How does a protein grip a surface that offers so few side chains to hold? This site on a 2Fe-2S ferredoxin from Pseudomonadota is rich in glycine and alanine, which leave backbone exposed, and is bordered by charges of both signs. A binder must fit closely over the flat stretches while accommodating the charged rim.

The target sequence is: MTVRLRAHHLLCLLTYVGKGYSPAFTANYDGIAERLSRGEDILLVSGPDDICAPLLGEPEPHCLRDGAAGRDRQAAEDVEALLARPIRHGIRVDLDAAILTRLRQAFSTGHVRKACGGCEWSGLCGAVASGGYRDARLRRPVDAQNRPI

The starting design, a 94-residue minibinder, is: MTKKERKKLEKLFKYATGETEGLNYLENEDGTPMTPEEYDKLSKEERFELLDNQQKASKEYRKWARKLLGEGIDLEKDKDIVKKKLEEILEKNQ

Backbone model:
Amino acid sequence: MTVRLRAHHLLCLLTYVGKGYSPAFTANYDGIAERLSRGEDILLVSGPDDICAPLLGEPEPHCLRDGAAGRDRQAAEDVEALLARPIRHGIRVDLDAAILTRLRQAFSTGHVRKACGGCEWSGLCGAVASGGYRDARLRRPVDAQNRPI
Amino acid sequence: MTKKERKKLEKLFKYATGETEGLNYLENEDGTPMTPEEYDKLSKEERFELLDNQQKASKEYRKWARKLLGEGIDLEKDKDIVKKKLEEILEKNQ
């Protein structure tokens, strides 16, 4: 009932539109986006997370490459400053509609994009943000009365 | 410098000064930023083609910027440094 996420994936989720490293990767990511859209909690973790899972069977997984931990530290710092609450290993986060909106606003203005420096997908994420997140798979509609508990 | 190169420098300078909010944004054919409303009017196929094209263009642009400014420069973290280096370049090429 809880999605395990590393800190910089809090930012990647904002602009995920079904594109990624492989069909197995995007199938897994789609499932995670659906779970989060229904209101499942996040448990913040260090290192590879549920999004990384399909990559761990590869000889040199992308999630273990240089810079991933550094992206996590930068993302945690920026999101913690934005939300004024701890963003670190072991913390639970609910990405409700208000938090998701606030993260997307900050992402659009560049305030939380330092972790995206050097990212292979940086151009795609920026384009999705400039288009208003039209096709983003993670959605938390404001009508919370219809969500499962 | 060429007209195309000057436009690239101006875009990077506008980003470094905060005049624009990002380097990676969707553009209309005339080079103006595309609004979310304009993007919404496109078909899904057109939207995803633009996303793919922007991803490719962004990789090329960032490679060009690193070559110009130094391989160690982070365009998102080091905006003040980027601004100073661009001011020097623009002064020399008036």
């Amino acid at each position: 009932m809880t999605v395990r996420l590393r800190a910089h994936h809090l930012l990647c989720l904002l602009t995920y539109v079904g594109k990624g490293y492989s069909p197995a990767f995007t199938a897994n990511y789609d499932g995670i986006a659906e779970r989060l859209s229904r209101g499942e909690d996040i448990l913040l973790v260090s290192g590879p997370d549920d999004i990384c899972a399909p990559l761990l069977g590869e000889p040199e997984p992308h999630c273990l490459r240089d810079g991933a931990a550094g992206r996590d530290r930068q993302a945690a710092e920026d999101v913690e400053a934005l939300l004024a609450r701890p963003i670190r290993h072991g913390i639970r986060v609910d990405l409700d509609a208000a938090i998701l909106t606030r993260l997307r606003q900050a992402f659009s203005t560049g305030h939380v994009r330092k972790a995206c420096g050097g990212c292979e997908w940086s151009g795609l994420c920026g384009a999705v943000a400039s288009g208003g997140y039209r096709d983003a798979r993670l959605r938390r509609p404001v009508d919370a009365q219809n969500r499962p508990i | 410098m060429t007209k195309k190169e000057r436009k690239k420098l101006e875009k990077l300078f506008k980003y470094a000064t905060g005049e624009t909010e990002g380097l990676n944004y969707l553009e209309n054919e005339d080079g103006t930023p595309m609004t979310p409303e304009e993007y919404d009017k496109l078909s899904k196929e057109e939207r995803f083609e633009l996303l793919d094209n922007q991803q490719k263009a962004s990789k090329e642009y960032r490679k060009w910027a690193r070559k110009l400014l130094g391989e160690g420069i982070d365009l998102e973290k080091d905006k003040d440094i980027v601004k100073k280096k661009l001011e020097e370049i623009l002064e020399k090429n008036q």

All structures and binding outcomes here are model predictions, with no experimental measurement behind them. Every mutation is in the binder, and each candidate is compared with the parent sequence, the best design up to that point.

What does Y39L/K59T/D74E do to the starting design? It is predicted to weaken binding greatly. In the parent, Y39 in helix 2 rests on target G131 and R134, K59 in helix 3 lies against target E120, and loop residue D74 grazes target G117. The candidate has no reliable bound structure. Losing the ring or the positive charge could matter, but the three mutations cannot be separated.

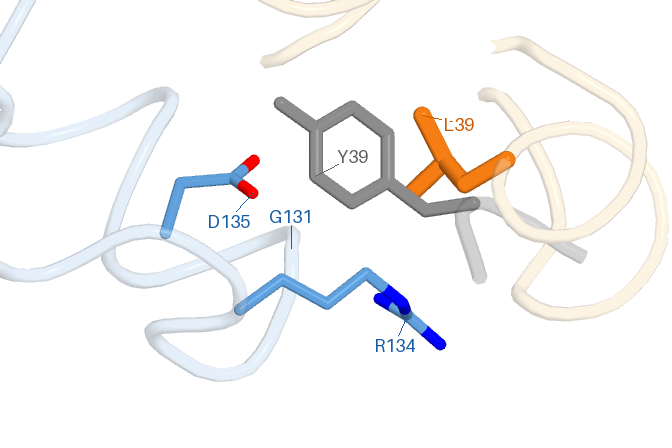
Y39L near target G131, R134 and D135, with the old side chain gray, the new one orange and the target's residues blue. Throughout, dashed lines are the polar contacts of just the one model drawn; the description keeps to bonds found in a majority of the models.

How does Y15F, in helix 1, fare? It is predicted to be neutral and is not kept. Neither ring makes lasting contact with the target in this pose, which may explain why removing the hydroxyl matters little.

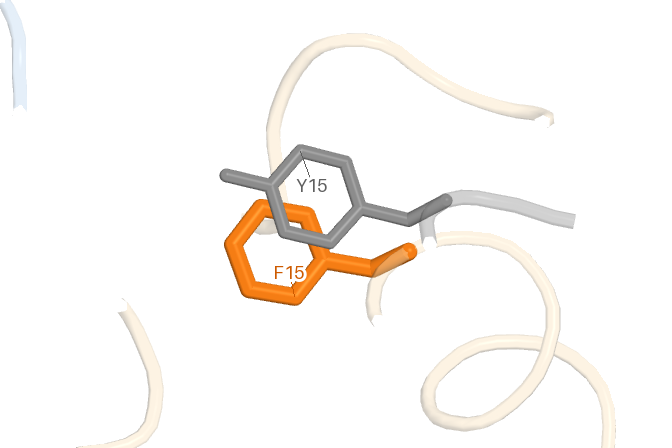
Y15F, with no target residue near enough to draw.

What follows from the two loop mutations E21I/K77H? They are predicted to strengthen binding, and this candidate becomes the parent sequence. E21 only brushes target S108 and T109, whereas the nonpolar I21 sits against target G110 and H111. Position 77 moves from target Q74 and K114 to R65 and G67. The whole binder also shifts: its Y15 gains a backbone hydrogen bond with target G118, and its Y25 settles on target G123 and G126. Neither mutation can be credited alone.

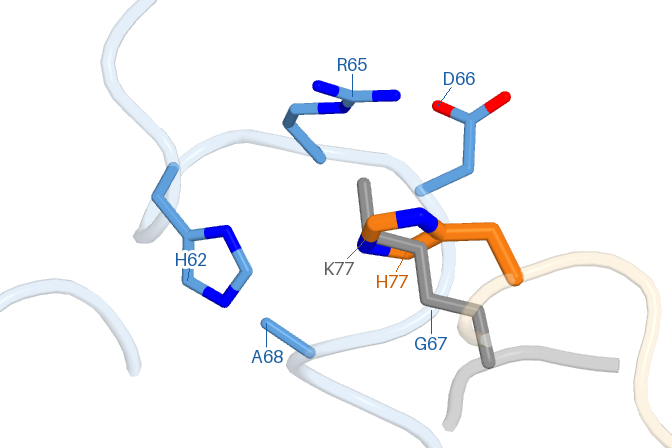
K77H near target R65, D66 and G67, with the old binder laid onto the new pose.

What happens with G18N, in the loop after helix 1? A large weakening of binding is predicted. G18 lightly touches target G110, R113, K114 and G117, while N18 holds no stable contact. The binder moves, losing the backbone bond from its Y15 to target G118 and the packing of its I21 on target G110. Possibly this loop needs glycine's small size or backbone flexibility.

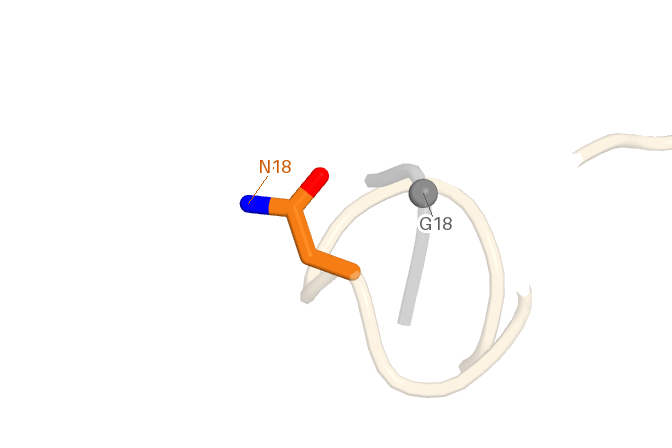
G18N, with the old binder laid onto the new pose and no target residue near enough to draw.

How does Y15F/R47E/D74E compare with the parent? The combination is predicted to be strongly deleterious, and no dependable pose emerges. In the parent, Y15 lies on target S122, R47 in helix 3 forms a salt bridge with target D135, and D74 forms one with target R65. Reversing the charge at 47 would set two acids together, a plausible cause that this candidate does not isolate.

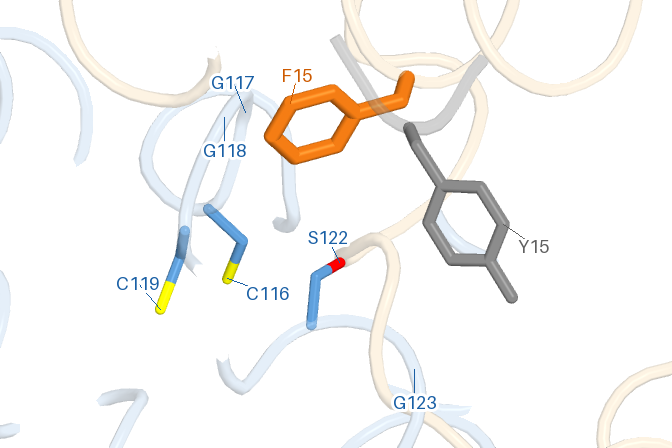
Y15F near target G118, C119 and S122, with the variant laid onto the earlier design's pose.

What is the effect of D40W, in helix 2? Predicted binding is essentially unchanged, so the parent stays. D40 forms a salt bridge with target R134. Tryptophan instead lies against that arginine and hydrogen-bonds to the backbone of target G131, apparently an even trade.

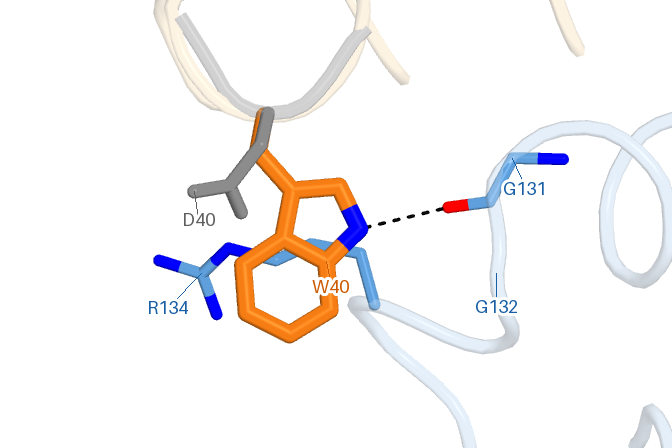
D40W near target G131, G132 and R134.

What about R47M alone? It is predicted to weaken binding sharply, leaving no reliable pose. R47 lies against target R134, despite their like charges, and pairs with target D135. Methionine keeps much of the length but none of the charge, suggesting that the salt bridge outweighs any repulsion.

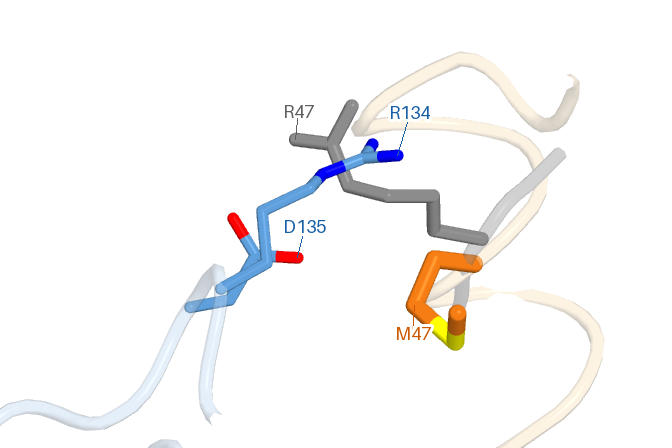
R47M near target R134 and D135.

What does K14Y do in helix 1? The mutation is predicted to be beneficial and is carried forward. Neither residue touches the target consistently, so direct contacts do not explain the gain. Elsewhere, binder G22 gains a backbone hydrogen bond with target T109, and binder E76 a salt bridge with target R71, while binder D74 loses its pairing with target R65.

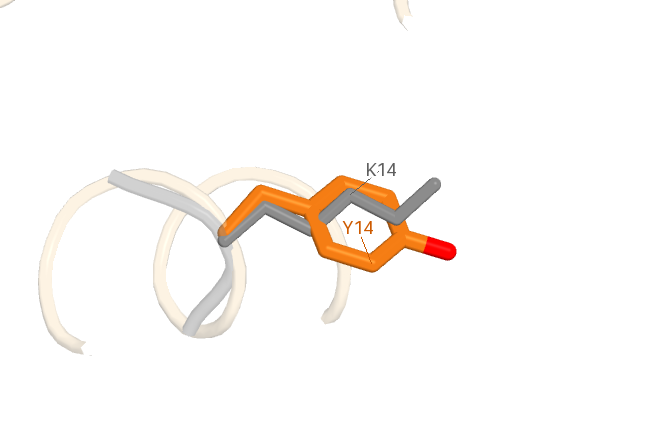
K14Y, with no target residue near enough to draw.

Where does Y15F/Y25F/R47Q leave the design? It is predicted to weaken binding. F15 keeps its backbone bond with target G118 but loses the side-chain one, and packs on target G123 instead of G118, C119 and S122. In the loop, F25 still covers target G123, G126 and A127 but lacks tyrosine's hydrogen bond to target R113. Q47 hardly reaches target D135, which pairs with binder K44 instead. Losing arginine fits the R47M result, although the other mutations may contribute.

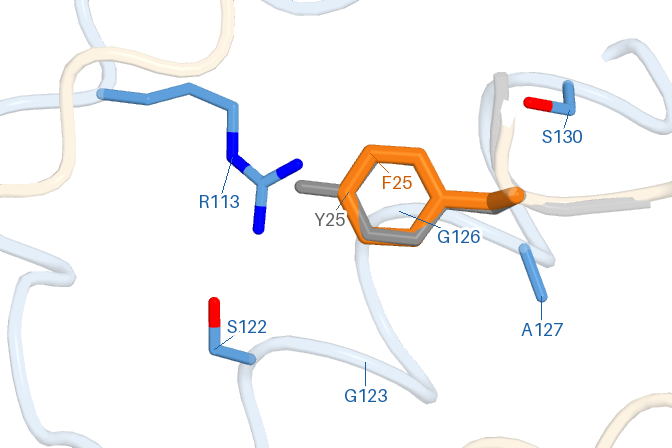
Y25F near target R113, G123, G126 and A127.

How does T20N/S58R turn out? The prediction is that it is strongly deleterious. Loop residue T20 skims target T109, G110 and R113, while N20 makes no lasting contact. In helix 3, S58 hydrogen-bonds to the backbone of target G123. R58 loses that bond and still touches target E120, without forming a salt bridge. Binder Y15 also loses packing on target G118 and C119. Crowding by arginine is possible, but T20N may share the blame.

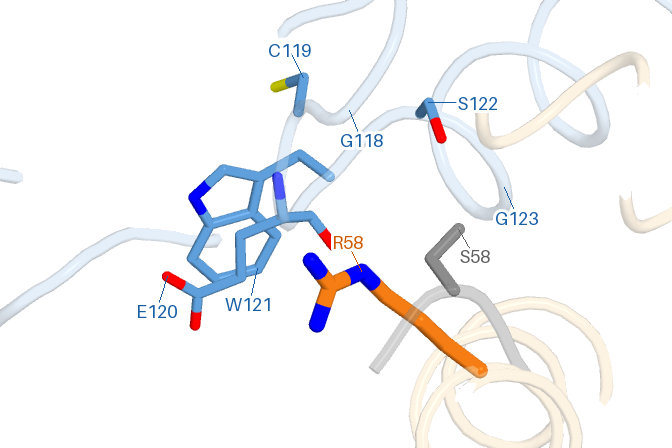
S58R near target E120, S122 and G123.

What does Y15F alone do in the current parent sequence? Here it is predicted to strengthen binding, and it is kept. F15 retains the backbone bond with target G118 and the packing on target G118, C119 and S122, giving up only the side-chain hydrogen bond. Perhaps the hydroxyl costs more to strip of water than that bond repays. The same mutation was neutral when this position lay clear of the target, so its value appears to depend on context.

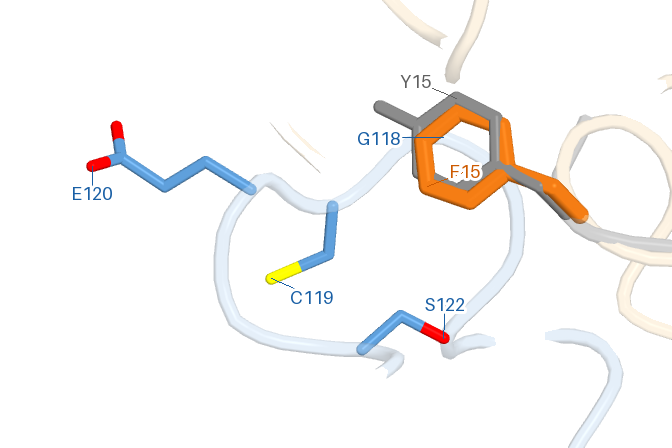
Y15F near target G118, C119 and S122.

What comes of P36L/H77K/K79R? The set is predicted to be beneficial and gives the new parent sequence. In helix 2, L36 keeps proline's contact with target G131 but not with G132. H77 only grazes target D66, whereas the restored lysine forms a salt bridge with it. In helix 4, R79 stays near the like-charged target R71 and loses lysine's hydrogen bonds to the backbone of target K114 and G117. The new salt bridge is an appealing explanation, though it is not tested alone.

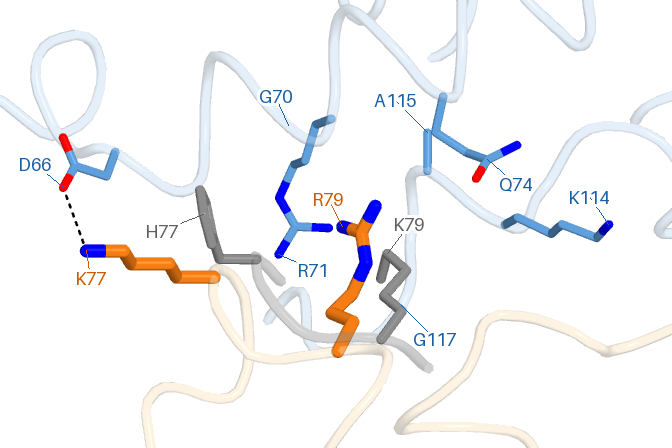
K79R and H77K near target D66, R71, K114 and G117.

How does the loop mutation L26H affect the design? Binding is predicted to weaken substantially. Like leucine, histidine rests on target A127 and S130, and it adds a hydrogen bond to the A127 backbone. However, binder F15 loses its backbone bond with target G118 and its packing on target G118 and C119. A polar ring here may disturb the fit by more than one added bond is worth.

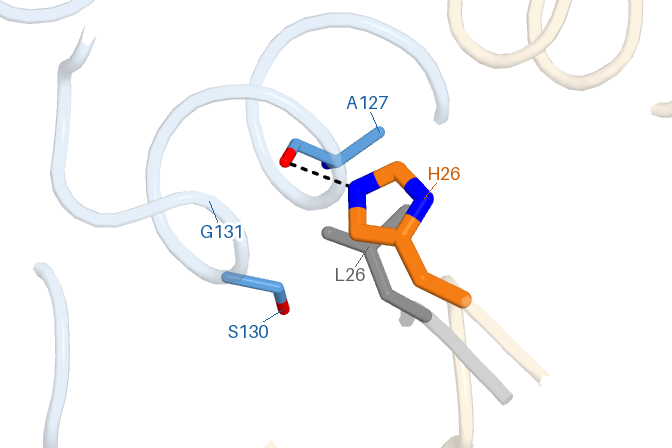
L26H near target A127, S130 and G131.

What is the outcome of G18A? It is predicted to be strongly deleterious. Alanine presses on target R113 and K114, which glycine only brushes, but binder I21, G22 and K77 lose contacts with target H111, T109 and D66, respectively. Together with G18N, this suggests that even a methyl group disrupts the seating of this loop.

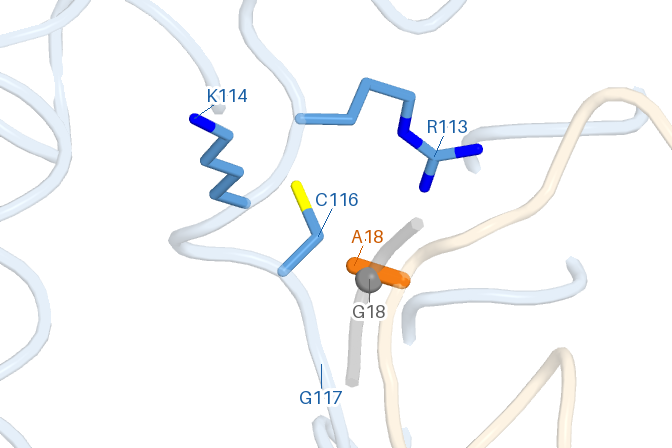
G18A near target R113, K114 and G117.

What does N24Q change in the same loop? Its predicted effect is neutral, and it is not adopted. N24 has only a glancing contact with target S130, and Q24 has no lasting one. Backbone bonds from binder G22 to target T109 and from binder Y25 to target S130 disappear with little apparent cost.

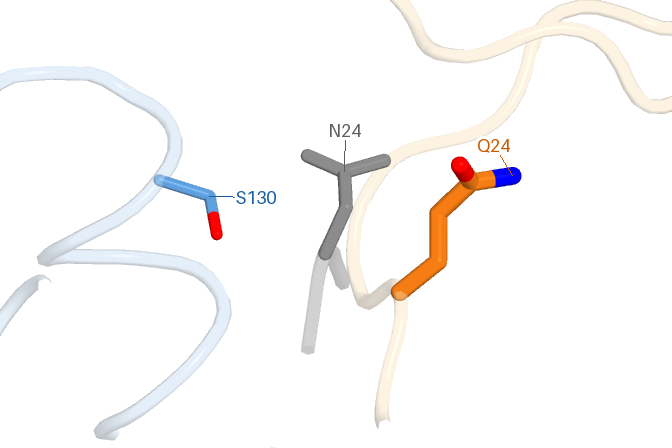
N24Q near target S130.

The best design carries K14Y/Y15F/E21I/P36L/K79R, with position 77 back to lysine. It is predicted to bind far more strongly than the starting design, with a confidently modelled interface.

Its sequence is: MTKKERKKLEKLFYFATGETIGLNYLENEDGTPMTLEEYDKLSKEERFELLDNQQKASKEYRKWARKLLGEGIDLEKDRDIVKKKLEEILEKNQ

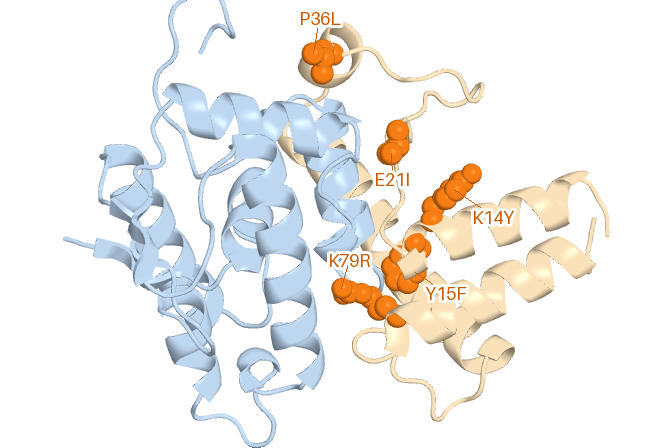
The final complex, with the target pale blue, the binder pale orange and side chains that differ from the start as orange spheres.

What, then, does this target want from a binder? The predictions favor nonpolar and aromatic side chains over its flat stretches: binder F15 on target G118, C119 and S122, Y25 on target G123, G126 and A127, and L26 on target A127 and S130. Binder F48, L51 and Q55 extend the modelled interface across target V17, W121, L124 and V128, though none is varied. Tyrosine is favored at binder position 14, for reasons the contacts leave unclear.

At the rim, the predictions favor complementary charges, most clearly binder R47 against target D135. Binder D52, E76 and K77 also pair with target K19, R71 and D66, while binder position 40 accepts aspartate or tryptophan. The predictions argue against replacing binder G18, removing the charge at 47 or placing histidine at 26. Isoleucine at 21 and serine at 58 look worth keeping, although that evidence comes only from combined mutations.